# Tuning a nanobody against a Veillonella GIY-YIG domain protein

The starting design was a 126-residue nanobody (VHH) that sat across strands and helices of its target, a GIY-YIG domain-containing protein from Veillonella. Numbering is sequential along each chain shown and follows no antibody scheme.

Target: MSQFYTYMVECADGSLYTGWTVDLKQRVAAHNGEIPGGSKYTRTRRPVSLVWFTAFDRKQDAQSMEYQVKRMPREQKRALVAAFAKANPTLIDDILQGV

Starting nanobody: EVQLVESGGGLVQPGGSLRLSCAASGFTFNKFNEIHWVRRAPGKGEELVARIYLYNGNTYYADSVKGRFTISADISKNTAYLQMNSLRVEDTAVYYCARVFVGPPASLANSAFTHWGQGTLVTVSS

A model of the two together, with the target as the first chain:
């Protein structure tokens, strides 16, 4: 089973933060200060919400995708978020509820 | 090693039925996956036949197979299926299954998002 994710969170100021993780729920909790380990960028921009992700079987693929997404123009990142929400309307809620 | 293995193909008469299986090994199907069935007839391009979203069970079918084919998955058996009924000569093709991750941007899609099986031949002939 794949355990490697590339994701984006939307911060309170409307900015997007891209990362990778092995655990989406834990990582979002860390960004919001619910557990240790967030990022410097998101600590000053809470609350954050998960708005997009994809999954991989290999860590290096998740890291490569993170690098590529970070370099996307904001407009393209927003289009990706919108397309994800349209195709997968309940998936993020399902992930964050642990089901 | 990550693999998808199709089975259940063969020779069948028009009007007959076949059930294809797609068994995963080296990884487990989960709610972050789509399963696709794609066919390639001799001398023709690829056609997406059916797709299932594992997180909610939603399906898609090509117009050419609607009402005749049914895609399903059993996550506990790590297997997807294509039930093919009322087969026609035009359904003759090599059938492939694929596991596709949710979410990838189309402009950045690559083989890391899609794993393909090696295919199973379905021949519909009198």
């Amino acid at each position: 089973m794949s355990q490697f994710y590339t994701y984006m969170v939307e911060c309170a100021d409307g900015s997007l933060y891209t990362g990778w993780t092995v655990d989406l729920k834990q990582r979002v909790a860390a960004h919001n200060g619910e557990i240790p380990g967030g990022s410097k960028y998101t600590r000053t921009r809470r609350p954050v919400s998960l708005v997009w992700f994809t999954a991989f079987d290999r860590k290096q693929d998740a890291q490569s995708m993170e690098y590529q997404v970070k370099r996307m123009p904001r407009e393209q990142k927003r289009a990706l978020v919108a397309a994800f929400a349209k195709a997968n309307p309940t998936l993020i809620d399902d992930i964050l509820q642990g089901v | 090693e990550v693999q998808l293995v199709e089975s259940g193909g063969g020779l069948v008469q028009p009007g007959g039925s076949l059930r294809l299986s797609c068994a995963a090994s080296g990884f487990t199907f989960n709610k972050f996956n789509e399963i696709h069935w794609v066919r390639r007839a001799p001398g023709k391009g690829e056609e997406l036949v059916a797709r299932i979203y594992l997180y909610n069970g939603n399906t898609y079918y090509a117009d050419s197979v609607k009402g005749r084919f049914t895609i399903s998955a059993d996550i506990s058996k790590n297997t997807a299926y294509l039930q093919m009924n009322s087969l026609r000569v035009e359904d003759t093709a090599v059938y492939y299954c694929a596991r596709v991750f949710v979410g990838p941007p189309a402009s950045l899609a690559n083989s890391a998002f899609t794993h393909w099986g090696q295919g199973t031949l379905v021949t519909v002939s009198s």

CDR3 supplied most of the interface. Its Val102 and Gly103 made backbone hydrogen bonds to Thr54 and Trp52 on a target strand, its Phe101 lay over target Ala55, Phe56 and Asp57, and its Arg99 formed a salt bridge with that aspartate. The rest of the loop leaned on the helical surface around target Met65. From CDR1, Phe32 reached target Tyr5, Phe53, Leu91 and Ile95, while Tyr55 of CDR2 met target Asn88 and Leu91.

All structures and binding changes here were computed by a model, and none was measured. Each variant was made from, and compared with, the best design up to that point, called the parent.

## The CDR3 base and the contacts near target Leu91

T114V changed a CDR3 threonine that had no lasting contact with the target. Predicted binding was essentially unchanged, and the parent stayed. The valine found no partner either, which probably explains why trading a hydroxyl for a methyl mattered so little.

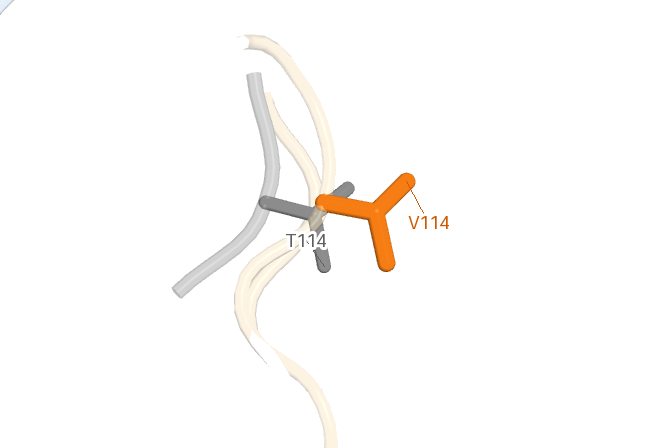
T114V, with the old side chain gray and the new one orange; target residues, blue in the close-ups, are too distant to appear here. These views use one predicted model apiece and draw its polar contacts as dashes; the text goes by what most predictions agree on, which may be fewer bonds.

Y55F/R99A/P105L altered the tyrosine on target Asn88 and Leu91, the arginine paired with target Asp57, and the proline against target Met65 and Leu80. Computed binding went down. The model could not place this variant reliably, so the salt bridge, which alanine cannot form, is only one suspect.

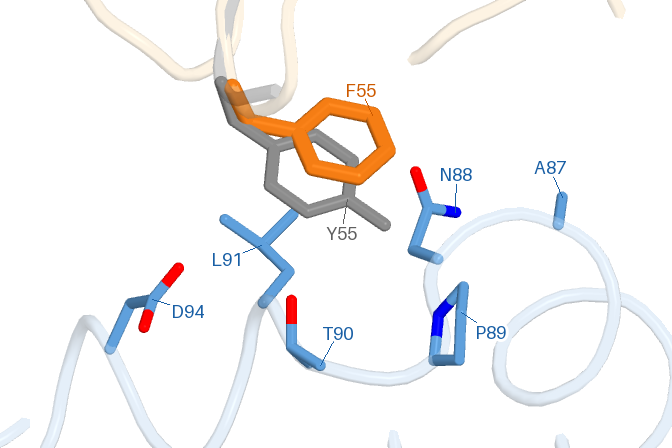
Y55F, overlaid on the parent's pose, near target Asn88, Leu91 and Asp94.

F32L/Y55F/R99Y/G103A revisited that tyrosine and arginine, along with the phenylalanine in the hydrophobic patch around target Phe53 and the glycine bonded to target Trp52. The combination was computed to be unfavorable. No dependable pose emerged, and the cost could not be assigned to any one replacement.

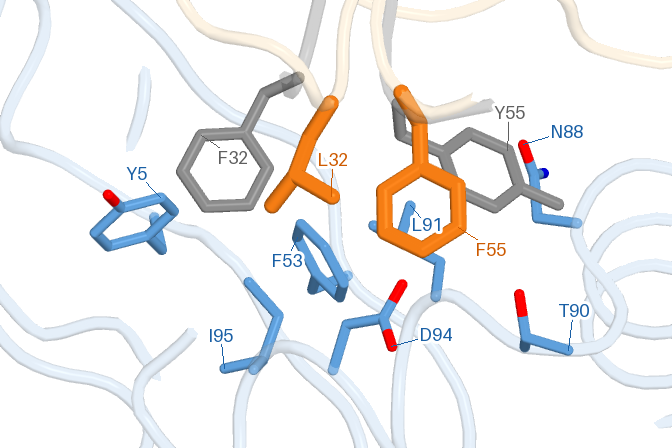
F32L and Y55F, overlaid on the parent's pose, with target Tyr5, Phe53, Leu91 and Ile95.

## The helical face around target Met65

In K31I/Y53I/N58K/A112Y, the outgoing lysine had hydrogen-bonded to the backbone of target Val99, the tyrosine had grazed target Asn88, the asparagine had no regular partner, and the alanine had rested on target Asp61. Predicted affinity increased greatly, and this variant became the parent.

Binder Tyr112 hydrogen-bonded to target Ser64 and Gln68 and lay against target Ser64 and Met65, while the other new side chains made no persistent contact. Binder Val102 and Pro105 gained target Phe53 and Met72, respectively, although a little packing was lost elsewhere. Tyrosine plausibly suits this helix because its ring covers surface while its hydroxyl reaches polar groups, but that replacement was never tested alone.

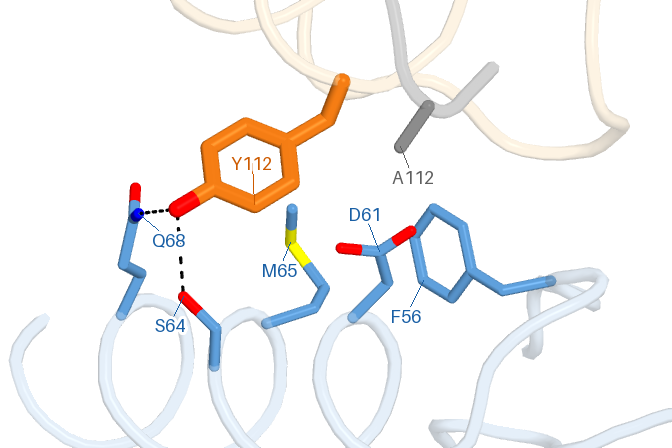
A112Y beside target Asp61, Ser64, Met65 and Gln68.

F32M/I53M/G103L/Y112W exchanged that tyrosine on the helix, the phenylalanine on target Tyr5, Phe53, Ala55 and Ile95, an unengaged CDR2 isoleucine, and the glycine at target Trp52. Predicted binding was sharply reduced, and the binding mode became uncertain. Crowding at the strand or loss of the tyrosine hydroxyl may have contributed.

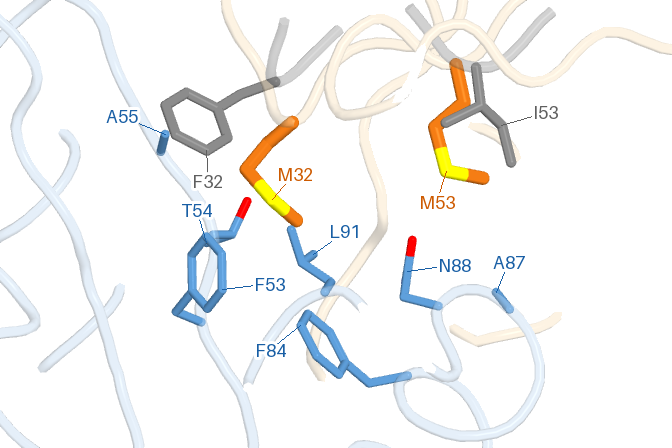
F32M and I53M with target Phe53, Ala55, Ala87 and Leu91.

N30D/Y55L/P105L/L108I involved an asparagine brushing target Gln3 and Asp57, the tyrosine on target Leu91, the proline on target Met72 and Leu80, and the leucine on target Met65 and Gln68. By the score it was far inferior. There was no trustworthy complex to inspect, though removing proline could have loosened CDR3.

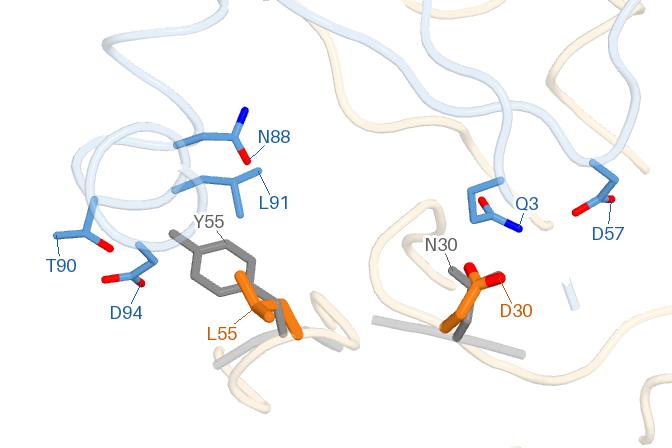
Y55L and N30D, overlaid on the parent's pose, with target Gln3, Asp57, Leu91 and Asp94.

P104V replaced a CDR3 proline that only skimmed target Leu80. Computed binding went up by a large margin, and the replacement was carried forward. The valine nestled against target Phe56 and Met65. That methionine also gained contact with binder Pro105 and lost it with binder Tyr112, while binder Phe113 left target Thr54. A compact hydrophobic side chain apparently filled the space between strand and helix, perhaps helped by a less constrained backbone.

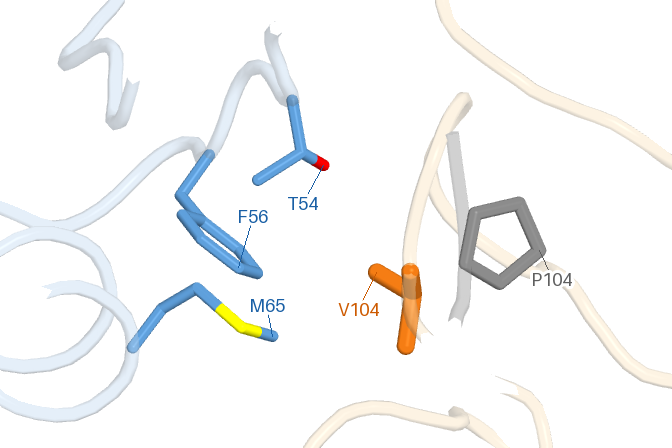
P104V with target Thr54, Phe56 and Met65.

## The target strand and its flanking patches

F101R put arginine in place of the ring covering target Ala55 and Phe56. Predicted affinity decreased steeply. The arginine still touched target Phe56 and added a hydrogen bond to the backbone of target Ala55, but binder Arg99 lost its salt bridge, binder Val104 left target Phe56, and binder Phe32 left target Gln3. The new bond seemingly could not pay for the missing ring and the disturbed neighbors.

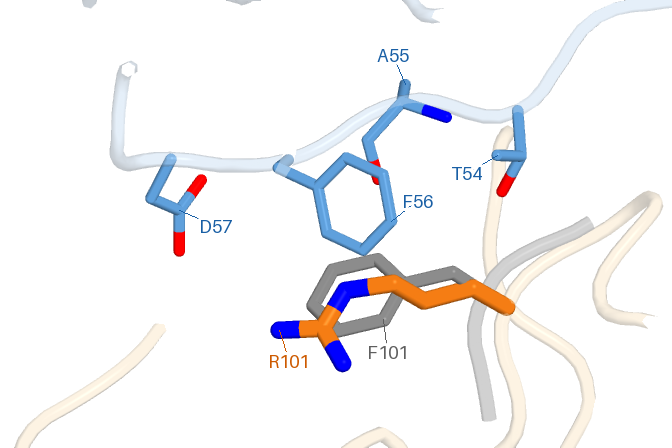
F101R beside target Thr54, Ala55, Phe56 and Asp57.

V102M lengthened a residue that sat against target Phe53 and Phe84 and bonded through its backbone to target Thr54. Predicted binding was reduced. Methionine kept the bond and the contact with target Phe53, but reached target Leu91 instead of Phe84. The short, beta-branched valine may fit better and hold an extended backbone more readily.

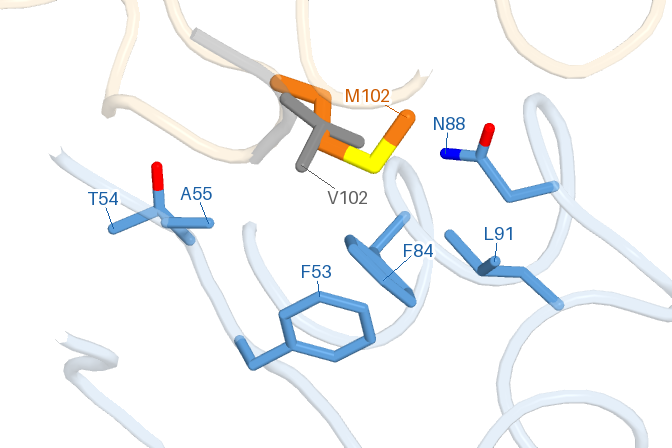
V102M among target Phe53, Thr54, Phe84 and Leu91.

F32L/I53L/V102Y/G103V changed the same valine, the glycine at target Trp52, the phenylalanine in the target's Phe53 patch, and an isoleucine now resting on target Ala87. This set was computed to be strongly unfavorable. The model settled on no clear arrangement; extra bulk at both strand-bonding positions is a possible cause.

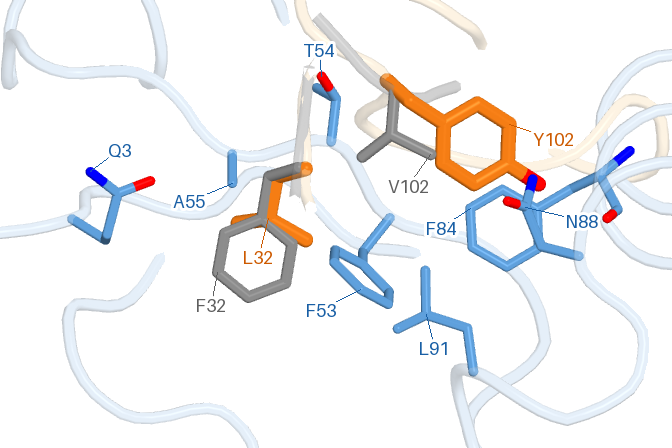
F32L and V102Y, overlaid on the parent's pose, with target Phe53, Thr54, Phe84 and Leu91.

F101G removed the side chain lying on target Ala55 and Phe56. Computed binding went down a long way. Glycine scarcely reached target Thr54 and Ala55, and binder Val104 and Phe113 both lost target Phe56, although binder Tyr112 moved onto it. Taken with F101R, this suggests that the phenyl ring both covered the strand and organized the packing around it.

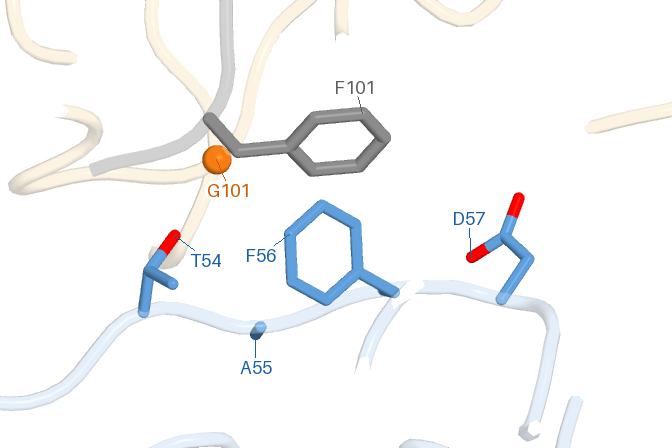
F101G beside target Thr54, Ala55, Phe56 and Asp57.

Y55T/K58Y/F101V/L108Q replaced that ring again, plus the tyrosine touching target Leu91 and hydrogen-bonded to target Asp94, a lysine at the fringe of target Lys86, Ala87 and Pro89, and the leucine on target Met65 and Gln68. The variant was far inferior by the score. Its placement was unreliable, so thinner hydrophobic coverage is only a plausible reading.

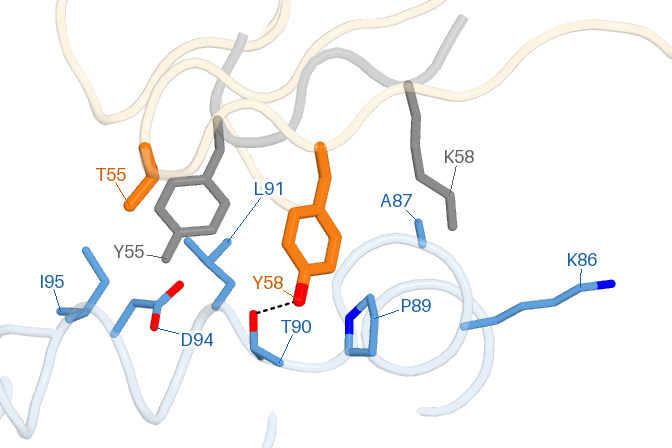
Y55T and K58Y near target Lys86, Ala87, Leu91 and Asp94.

T28V/F32K/L108I changed a threonine just reaching target Met1, the phenylalanine among target Gln3, Tyr5, Phe53, Ala55 and Ile95, and the leucine on target Met65 and Gln68. A large decrease in predicted affinity followed. The isoleucine retained the leucine's partners and the valine had none, but the lysine held only target Tyr5, through packing and a hydrogen bond. Putting a charge into that largely nonpolar patch was the likeliest cost, though it was not isolated.

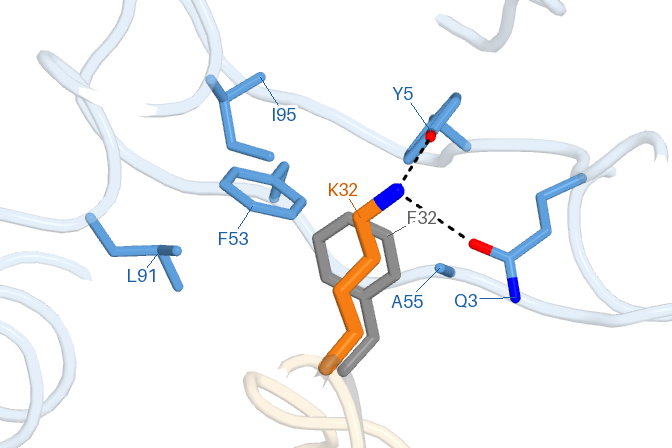
F32K with target Tyr5, Phe53, Ala55 and Ile95.

N30S/Y55R/G103V/F113I covered the asparagine near target Gln3 and Asp57, the tyrosine on target Leu91 and Asp94, the glycine at target Trp52, and a phenylalanine spanning target Phe56, Asp61, Ser64 and Met65. Predicted binding was greatly reduced. Without a credible pose, the loss of aromatic rings could not be separated from the loss of glycine.

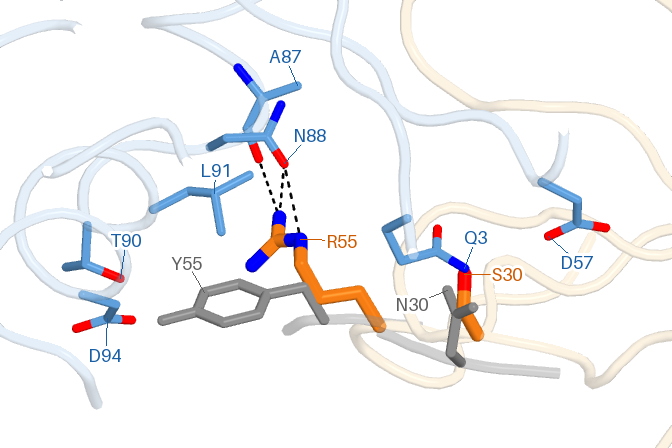
Y55R and N30S with target Gln3, Asp57, Leu91 and Asp94.

## The CDR2 rim and the length of CDR3

In I52L/S107E/T114S, the old serine had lightly touched target Gln76, while the isoleucine and threonine had no stable contacts. Predicted affinity increased, and the variant took over as parent. The glutamate only brushed target Met72 and the other two remained unengaged, so these contacts do not explain the gain.

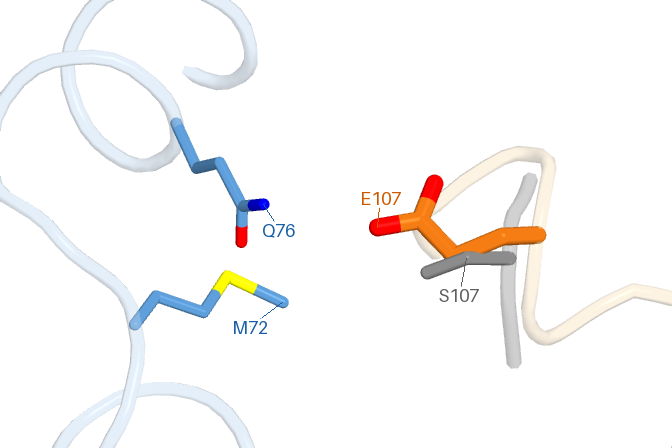
S107E near target Met72 and Gln76.

N56D/K58D/V104I replaced an asparagine and a lysine hydrogen-bonded to the backbones of target Ala87 and Lys86, respectively, and the valine on target Phe56 and Met65. Computed binding went down sharply. Both hydrogen bonds disappeared, the isoleucine kept only target Phe56, and binder Leu108 lost target Gln68. Charged aspartate cannot donate to a backbone carbonyl, and isoleucine may have been too large; either could have mattered.

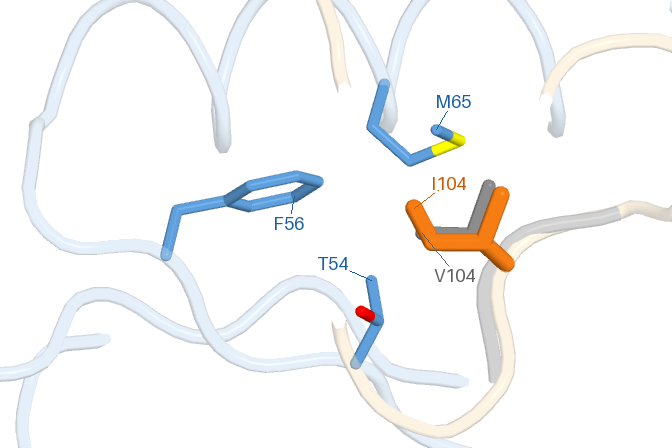
V104I with target Thr54, Phe56 and Met65.

K58V/Y112L/F113V exchanged the same lysine, the tyrosine bonded to target Ser64, and the phenylalanine on target Phe56, Ser64 and Met65. It was computed to be highly unfavorable. Binder Val58 had no steady partner, binder Leu112 hardly reached target Ser64 and Gln68, and binder Val113 retained only target Phe56. Smaller aliphatic side chains probably lacked both the reach and the polar groups for these helices.

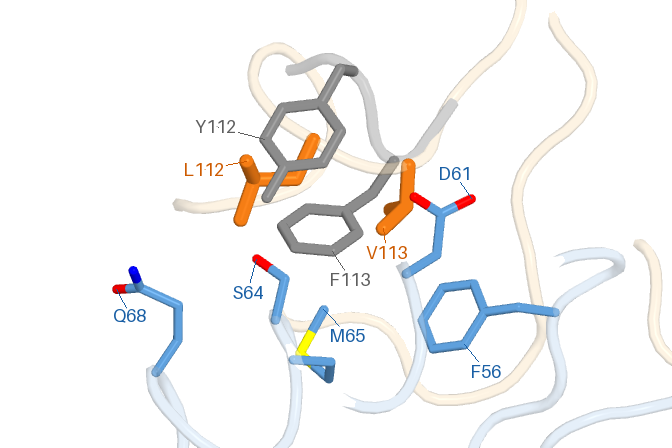
F113V and Y112L beside target Phe56, Ser64, Met65 and Gln68.

F101R/V102L/E107F altered the ring on target Phe56 and Asp57, the valine engaging target Thr54 and Phe84, and the glutamate near target Met72. Predicted affinity decreased greatly. Arginine again bonded to the backbone of target Ala55, leucine added target Phe53 and Leu91, and the new phenylalanine found no partner. CDR2 meanwhile lost contacts with target Ala87 and Asp94. Given its earlier effect alone, F101R could account for much of the drop.

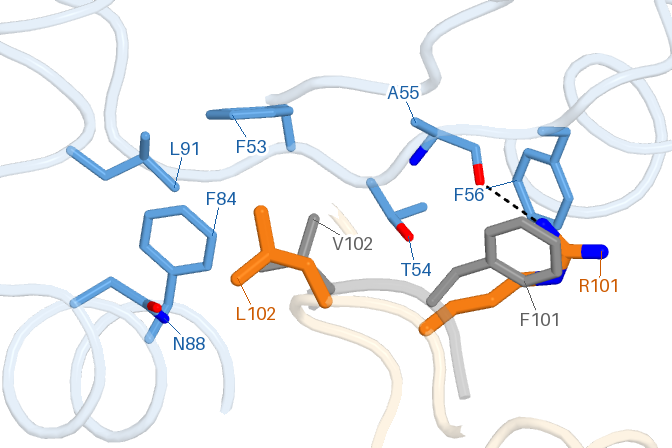
V102L and F101R with target Phe53, Ala55, Phe56 and Phe84.

N30S/F101S/V102I/G103Y changed the asparagine skirting target Gln3 and Asp57 and the CDR3 stretch running along target Phe56, Thr54 and Trp52. It proved much inferior by the score, with no well-defined pose. Losing the ring at binder position 101 and crowding the glycine site may both have disrupted the fit to the strand.

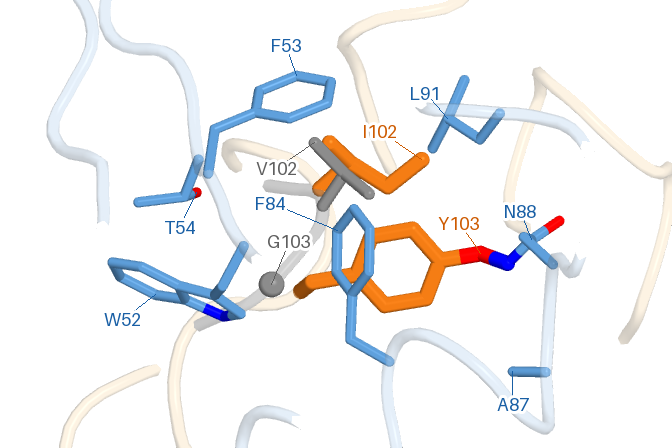
G103Y and V102I with target Trp52, Phe53, Thr54 and Phe84.

## What the interface asks of a binder

The best design overall carried K31I/I52L/Y53I/N58K/P104V/S107E/A112Y/T114S. Its predicted binding was greatly improved over the start, and its interface was modelled with confidence.

Final nanobody: EVQLVESGGGLVQPGGSLRLSCAASGFTFNIFNEIHWVRRAPGKGEELVARLILYNGKTYYADSVKGRFTISADISKNTAYLQMNSLRVEDTAVYYCARVFVGVPAELANSYFSHWGQGTLVTVSS

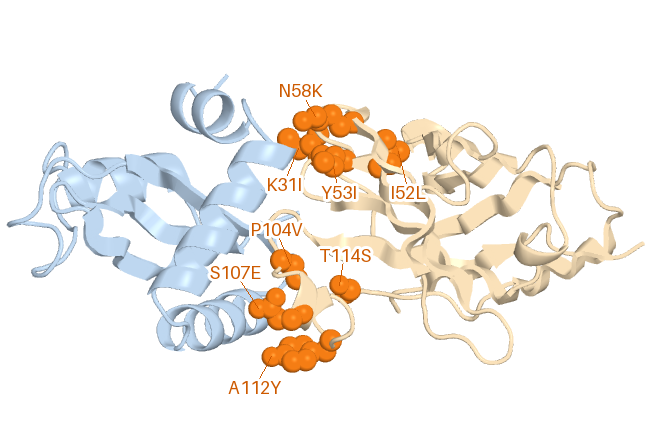
The whole final complex, with the target pale blue, the binder pale orange, and side chains that differ from the start as orange spheres.

The predictions favored a CDR3 that hydrogen-bonds through its backbone to target Trp52 and Thr54 and covers target Phe56 and Met65 with hydrophobic side chains. Single replacements gave the clearest evidence: binder position 101 preferred phenylalanine to arginine or glycine, 102 preferred valine to methionine, and 104 strongly preferred valine to proline.

Combined replacements support the rest less directly. In CDR3, the predictions favored Gly103 at the strand, Arg99 opposite target Asp57, nonpolar Pro105, Leu108 and Phe113 around target Met65, and Tyr112 bonding to target Ser64. On the flanks, they favored aromatic binder Phe32 on target Phe53 and Ile95, binder Tyr55 on target Leu91 and Asp94, and hydrogen-bond donors at binder positions 56 and 58.

They disfavored charged or small residues in place of the binder's contacting rings, even when a new hydrogen bond appeared. Every variant that gave binder position 103 a side chain also lost predicted affinity and a reliable pose, although each carried other replacements too.